Scientist: How can a small helical binder grip a surface that mixes charged side chains, exposed backbone and hydrophobic patches, when water competes for every polar group? The target is a DNA-binding MarR family transcriptional regulator from Aurantimonas.

Target sequence: MLQDPIVIRGAKSKMPTEEAVNALGVDAAEVALVLKLLSIARSIRAMMGLKLAELGLHAGQDELLLALVPEGTVSVSRLADTLVVRPSTVSKMLDRLVTAGLVERAEDPRDGRRTVVRMTSSGVEMQGRIREVWQGLENELQDIPDQGAATQSLQALQQILNAKLRRLR

Starting 65-residue minibinder: MSKAERKLFLAILDFFLDNGLLKAEDFKDEDILRDKGYDAYIDNGMDAYEADRQLDYAVEWAKEN

The two are predicted to dock like this:
């Protein structure tokens, strides 16, 4: 099955994507490895998004729920640090999870100006289902030939890229 | 941001403005921009991490314009 482009009609009916913008200006023969890696990342994100959508979740909400504990609370600032996003973004993610009945906000009893987050019973159940989705995707990837060698090659590539990024500073 | 990143960023902003998901006045207040912009990015298929990055670009762009 080829990568099916989404049909675009009239005044843009869909948000522009990196692929649509890149198709306008990049010669694929000159950057084949870079394009392949970016395409693989987009494919994994798309697969994860489809599985999460079956649960009523957007990408990122799964990691937020996984950062919460079944018994107790976690502060908004700690969630922001863990997810490496701004607190305002955590607040927006939480708005959607509260609306879905998966989490609740409360005041930190030690500092009433700070917000803490607790999972509801539905949130705990959803956390378990998210773990199943992640495991299922991992299992699907074990069917690729030579998965161990592929993982080693990807780890080596990551180390090389990180070293180059440090030198570019 | 790279030239390619800037091209995509601007194309998405044009899309939001053309479709009424954001308005010029939304760029005058960072809190409003982050609030409405987050929903625009998410509702159109972007994940929360990419939306977080794009919002930082939008806030910086608003300061220049």

Colleague: Each polar group it buries needs a partner to replace that water. All the structures and binding outcomes here are predictions, with no measurements behind them. Each round mutates the best binder so far, the reference, and is compared with it.

Scientist: True or false: with Ile42Gln, predicted binding falls below the reference.

Colleague: False; it is about the same, so the reference stays. In helix 3, both side chains lie against target His58 and Arg96. Glutamine adds a hydrogen bond to that arginine, perhaps only repaying the cost of shedding water.

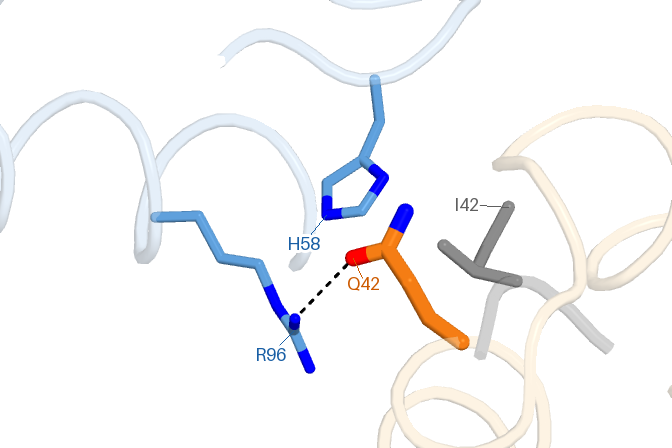
Ile42Gln beside target His58 and Arg96, with the old side chain gray, the new one orange and target residues blue. Dashes in these pictures mark polar contacts in a single prediction; a bond that most other predictions lack is treated as absent in the text.

Scientist: Is predicted binding worse or better with Ala11Leu and Ala48Met?

Colleague: Worse. Ala11 in helix 1 touches target Pro16, while Ala48 in helix 4 meets target Met93 and shares a backbone hydrogen bond with Ala59. The mutant cannot be placed reliably, so crowding is only a guess.

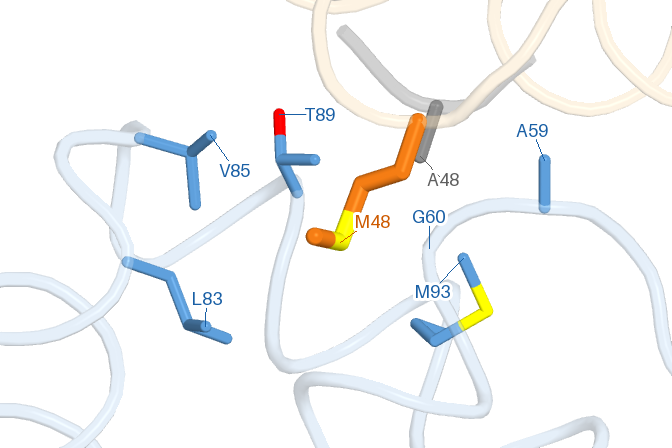
Ala48Met with target Ala59, Gly60 and Met93.

Scientist: Weaker or stronger in the model: Phe15Tyr?

Colleague: Neither. This helix 1 ring keeps target Lys14, Met15 and Pro16 but leaves Lys12 and Ser13, and binder Met46 loses target Met15. Those lost contacts seem to matter little.

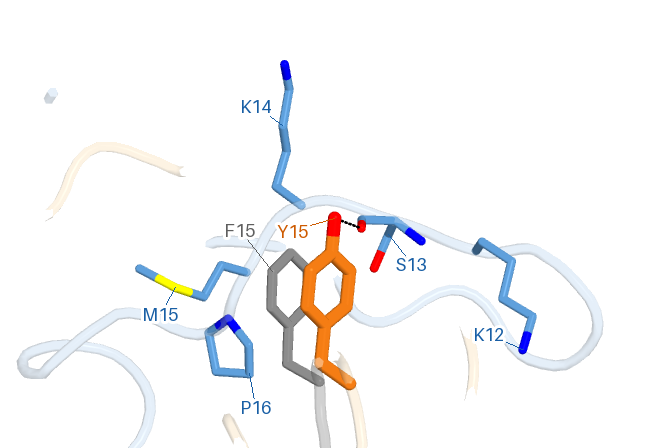
Phe15Tyr beside target Lys12 through Pro16.

Scientist: True or false: Tyr38Arg lowers predicted binding.

Colleague: True, greatly. Tyr38 in helix 3 rests against target Thr89 and Lys92, whereas the mutant has no dependable pose. A positive charge probably sits badly beside that lysine.

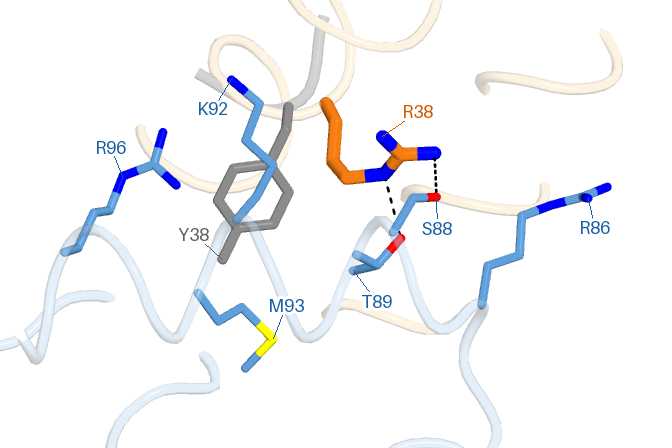
Tyr38Arg with target Thr89, Lys92 and Arg96.

Scientist: Is modelled binding worse or better with Phe15Tyr plus Asp52Glu?

Colleague: Neither; about unchanged. Tyrosine again gives up target Lys12 and Ser13. In helix 4, glutamate preserves aspartate's hydrogen bonds to target Thr89 and the Arg86 backbone, suggesting either acid fits, although binder Tyr38 loses target Thr89.

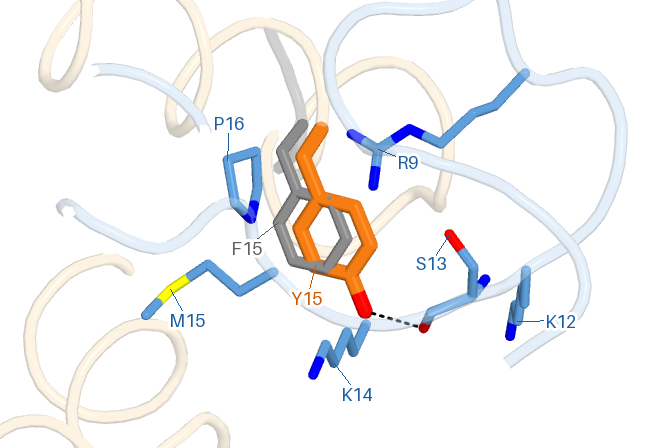
Phe15Tyr with target Lys14, Met15 and Pro16.

Scientist: Weaker or stronger: Ile12His, Asn19Ser and Arg34Gln together?

Colleague: Far weaker, by prediction. In helix 1, Ile12 touches target Met15 and Pro16, and Asn19 grazes target Lys12. Arg34 in helix 3 sits against the like-charged target Arg86. Removing that repulsion sounds helpful, but without a trustworthy mutant pose the cause remains open.

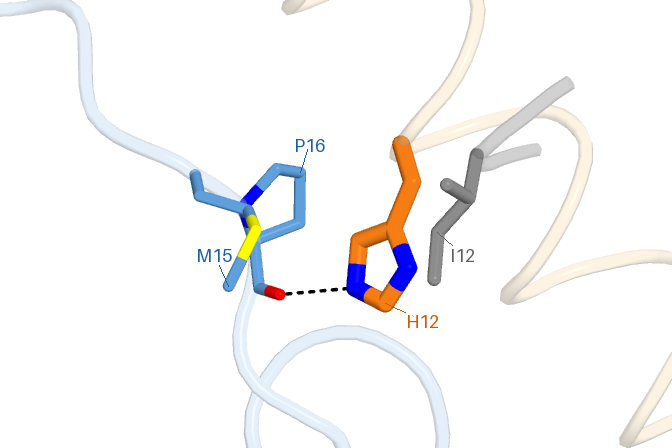
Ile12His beside target Met15 and Pro16.

Scientist: True or false: with Ala48Asp, the binder is expected to bind less well.

Colleague: False; it is predicted to bind far better and becomes the reference. Aspartate keeps the backbone bond to target Ala59 and the Met93 contact, adding a hydrogen bond to His58 and contact with Gly60. A short acceptor seems to suit this loop. Binder Tyr38 also gains target Met93, while binder Ile12 and Asn44 leave target Met15.

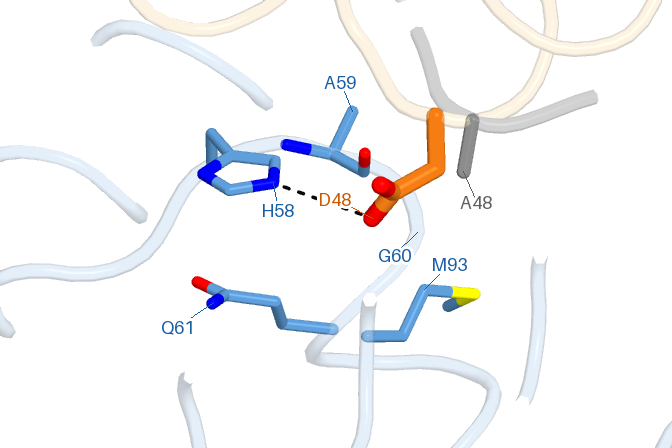
Ala48Asp with target His58, Ala59, Gly60 and Met93.

Scientist: On this reference, is predicted binding worse or better with Tyr38Arg?

Colleague: Much worse again, with no reliable pose. The ring it removes lies against target Thr89, Lys92 and Met93, a surface that apparently prefers an aromatic face to a cation.

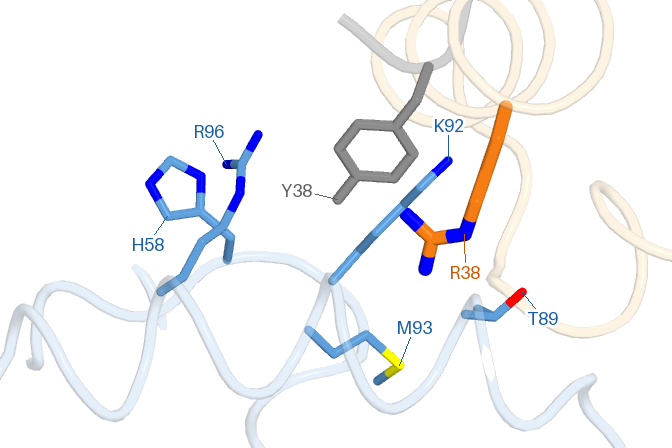
Tyr38Arg with target Thr89, Lys92 and Met93.

Scientist: Weaker or stronger: the binder with Asp35Leu?

Colleague: Far weaker in the model. This helix 3 position trades a salt bridge with target Lys92 for simple contact, probably depriving the lysine of a polar partner. Binder Ile12 also loses target Pro16, and binder Tyr38 loses target Thr89.

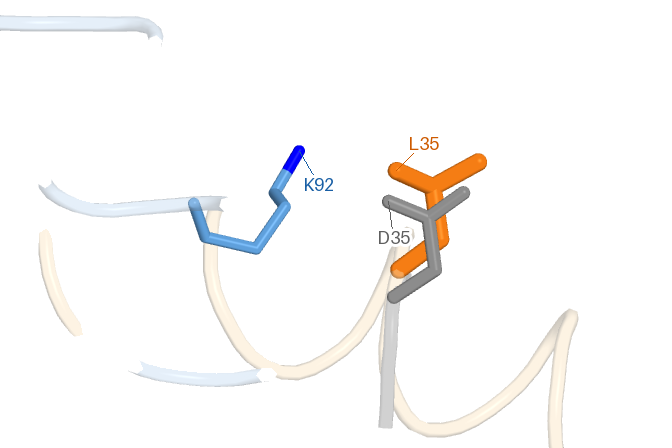
Asp35Leu beside target Lys92.

Scientist: True or false: Ala11Leu with Tyr49Ser reduces computed binding.

Colleague: True, sharply. Leucine retains target Pro16. Tyr49 in helix 4 touches target Gly60, Glu63 and Val85 and hydrogen-bonds to that glutamate, whereas serine only brushes Val85. Losing the ring is the likelier cause, though it is not isolated.

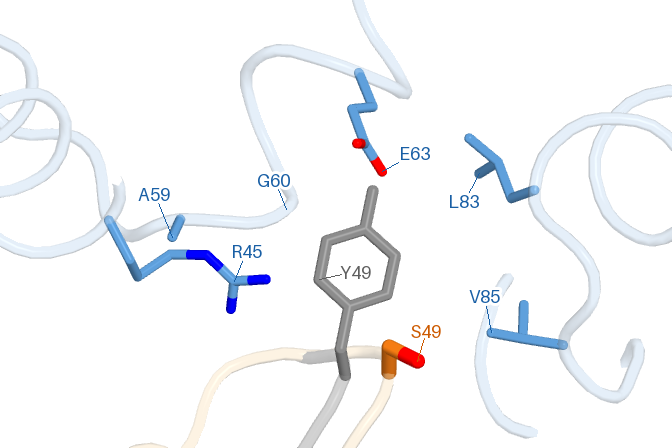
Tyr49Ser with target Gly60, Glu63 and Val85.

Scientist: Is predicted binding worse or better with Leu8Phe, Ile12Trp and Phe15Val?

Colleague: Worse. The original helix 1 trio covers target Lys14 through Glu18, plus Val21. The pose shifts, no replacement holds a steady contact, and binder Ala11, Phe16 and Met46 lose contacts too. The reshaped face may fit poorly.

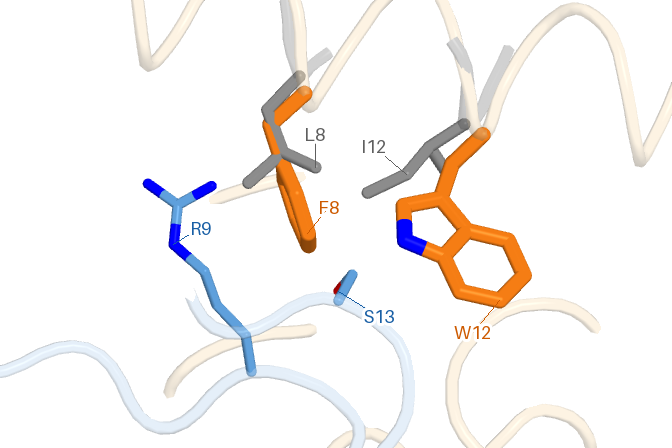
Leu8Phe and Ile12Trp with target Arg9 and Ser13, the old binder overlaid on the new pose.

Scientist: Weaker or stronger: Leu8Arg with Tyr49Phe?

Colleague: Stronger, by prediction, and both carry forward. Phe49 gives up the hydrogen bond to target Glu63, keeps the ring contacts and adds target Leu83, plausibly suiting this hydrophobic patch. Arg8 lacks leucine's steady contacts. As the pose shifts, helix 1 leaves target Lys14 and Pro16, and binder Tyr38 reaches target Arg96. Either mutation could be responsible.

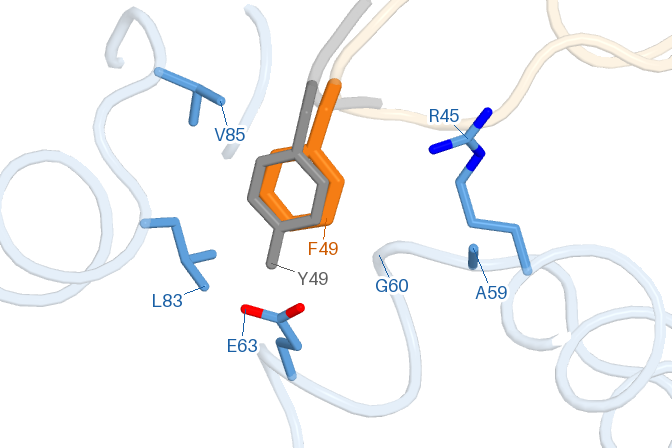
Tyr49Phe with target Glu63, Leu83 and Val85.

Scientist: True or false: Phe15Met with Asp43Glu weakens predicted binding.

Colleague: True, by a lot. Binder Phe15 now has no steady contact, and methionine merely grazes target Ile8. In helix 3, Asp43 forms a salt bridge with target Arg96, which glutamate hardly contacts. Geometry may matter as much as charge there.

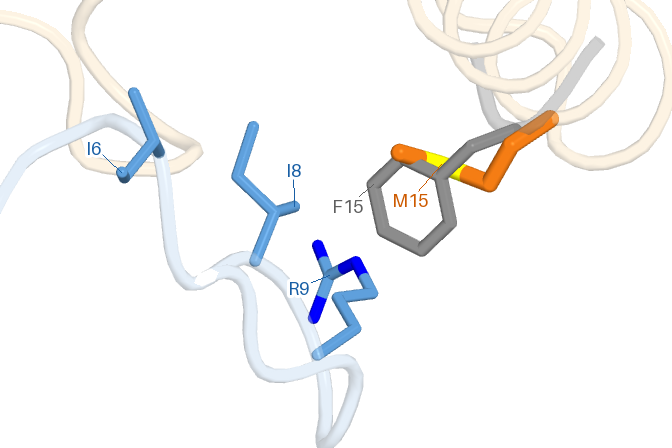
Phe15Met with target Ile6, Ile8 and Arg9.

Scientist: Is modelled binding worse or better with Asp43Gln and Asp48Asn?

Colleague: Far worse, and the pose is uncertain. Neutral amides replace the acids that engage target Arg96 and His58, suggesting that at least one of those charges matters.

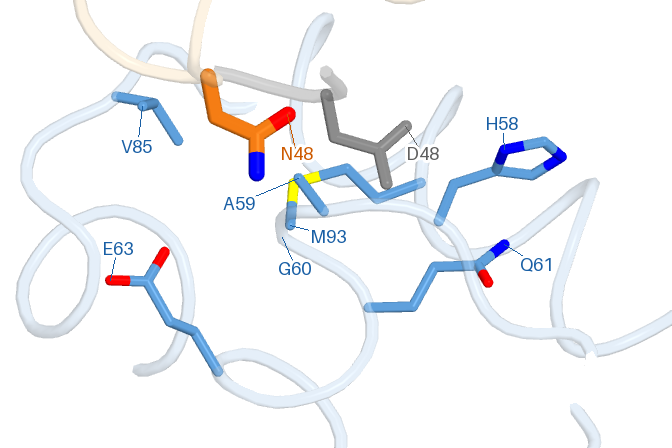
Asp48Asn with target His58, Ala59 and Met93.

Scientist: Weaker or stronger: Asp48Ala with Asp56Glu?

Colleague: Much weaker, as computed. Glu56 in helix 4 preserves the salt bridge to target Arg86, but Ala48 loses target His58 and Gly60. The pose moves, and binder Tyr38 leaves target Met93 and Arg96. Given the earlier gain from Ala48Asp alone, its reversal is the likely cause.

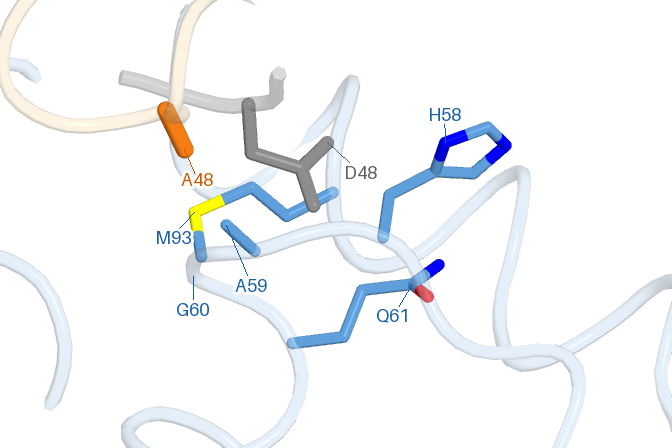
Asp48Ala with target His58, Gly60 and Met93.

Scientist: True or false: with Phe15Tyr, Asp35Ser and Met46Ala, predicted binding drops.

Colleague: False; it improves, making this the reference. Ser35 replaces the salt bridge to target Lys92 with a hydrogen bond, which leucine cannot offer. Tyr15 grazes target Pro5 and Ile6, and the binder's loop residue Ala46 grazes target Ile8; neither predecessor has a steady contact. The pose shifts, and binder Asp48 gains a hydrogen bond to the target Gln61 backbone. No single mutation can take the credit.

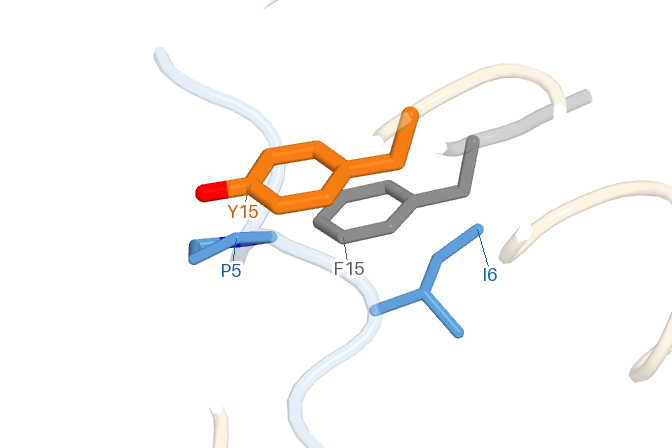
Phe15Tyr beside target Pro5 and Ile6.

Scientist: Is predicted binding worse or better with Asp47Glu?

Colleague: Worse. This loop residue keeps target Ala59 and adds contact with Arg9 and a salt bridge to Arg45. However, binder Phe49 loses target Gly60, Glu63 and Val85, which may outweigh the new bridge.

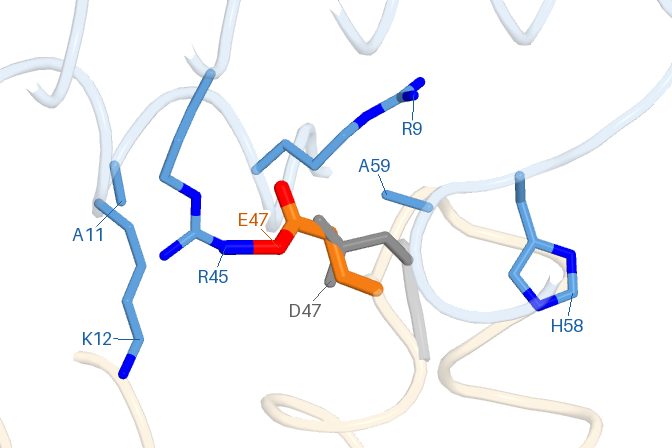
Asp47Glu with target Arg9, Arg45 and Ala59.

Scientist: Which design is best overall?

Colleague: The one carrying Leu8Arg, Phe15Tyr, Asp35Ser, Met46Ala, Ala48Asp and Tyr49Phe. It is predicted to bind far better than the start, with a confidently modelled interface.

Its sequence: MSKAERKRFLAILDYFLDNGLLKAEDFKDEDILRSKGYDAYIDNGADDFEADRQLDYAVEWAKEN

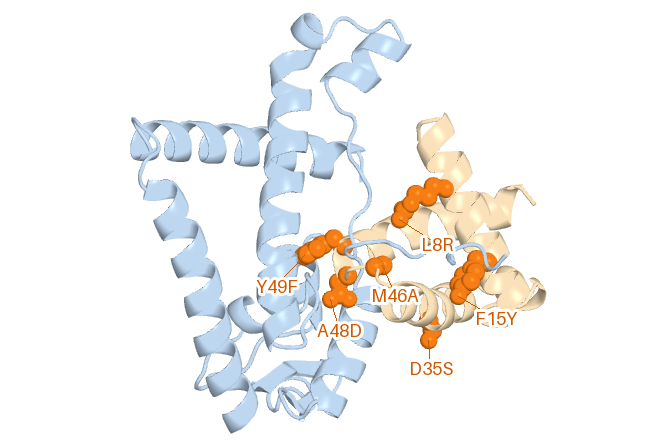
The final complex, with the target pale blue, the binder pale orange and side chains that differ from the start as orange spheres.

Scientist: What does this target want from a binder?

Colleague: The predictions favor an interface carried by helices 3 and 4. The clearest preference is aspartate at binder position 48, hydrogen-bonding along target His58 to Gln61. Aromatic rings suit position 38, against target Thr89, Lys92 and Met93, and position 49, against target Gly60, Glu63 and Val85.

Around these, the favored design uses acids: Asp39 and Asp43 for the target's Lys92 and Arg96 patch, and Asp52 and Asp56 for its Thr89 and Arg86 patch. Position 35 appears to need a polar partner for target Lys92, while helix 1's original contacts seem dispensable.

The predictions argue against arginine at 38, leucine at 35 and glutamate at 47. Less certainly, because those mutations come in combinations, they also disfavor shrinking position 49 or replacing Asp43 or Asp48.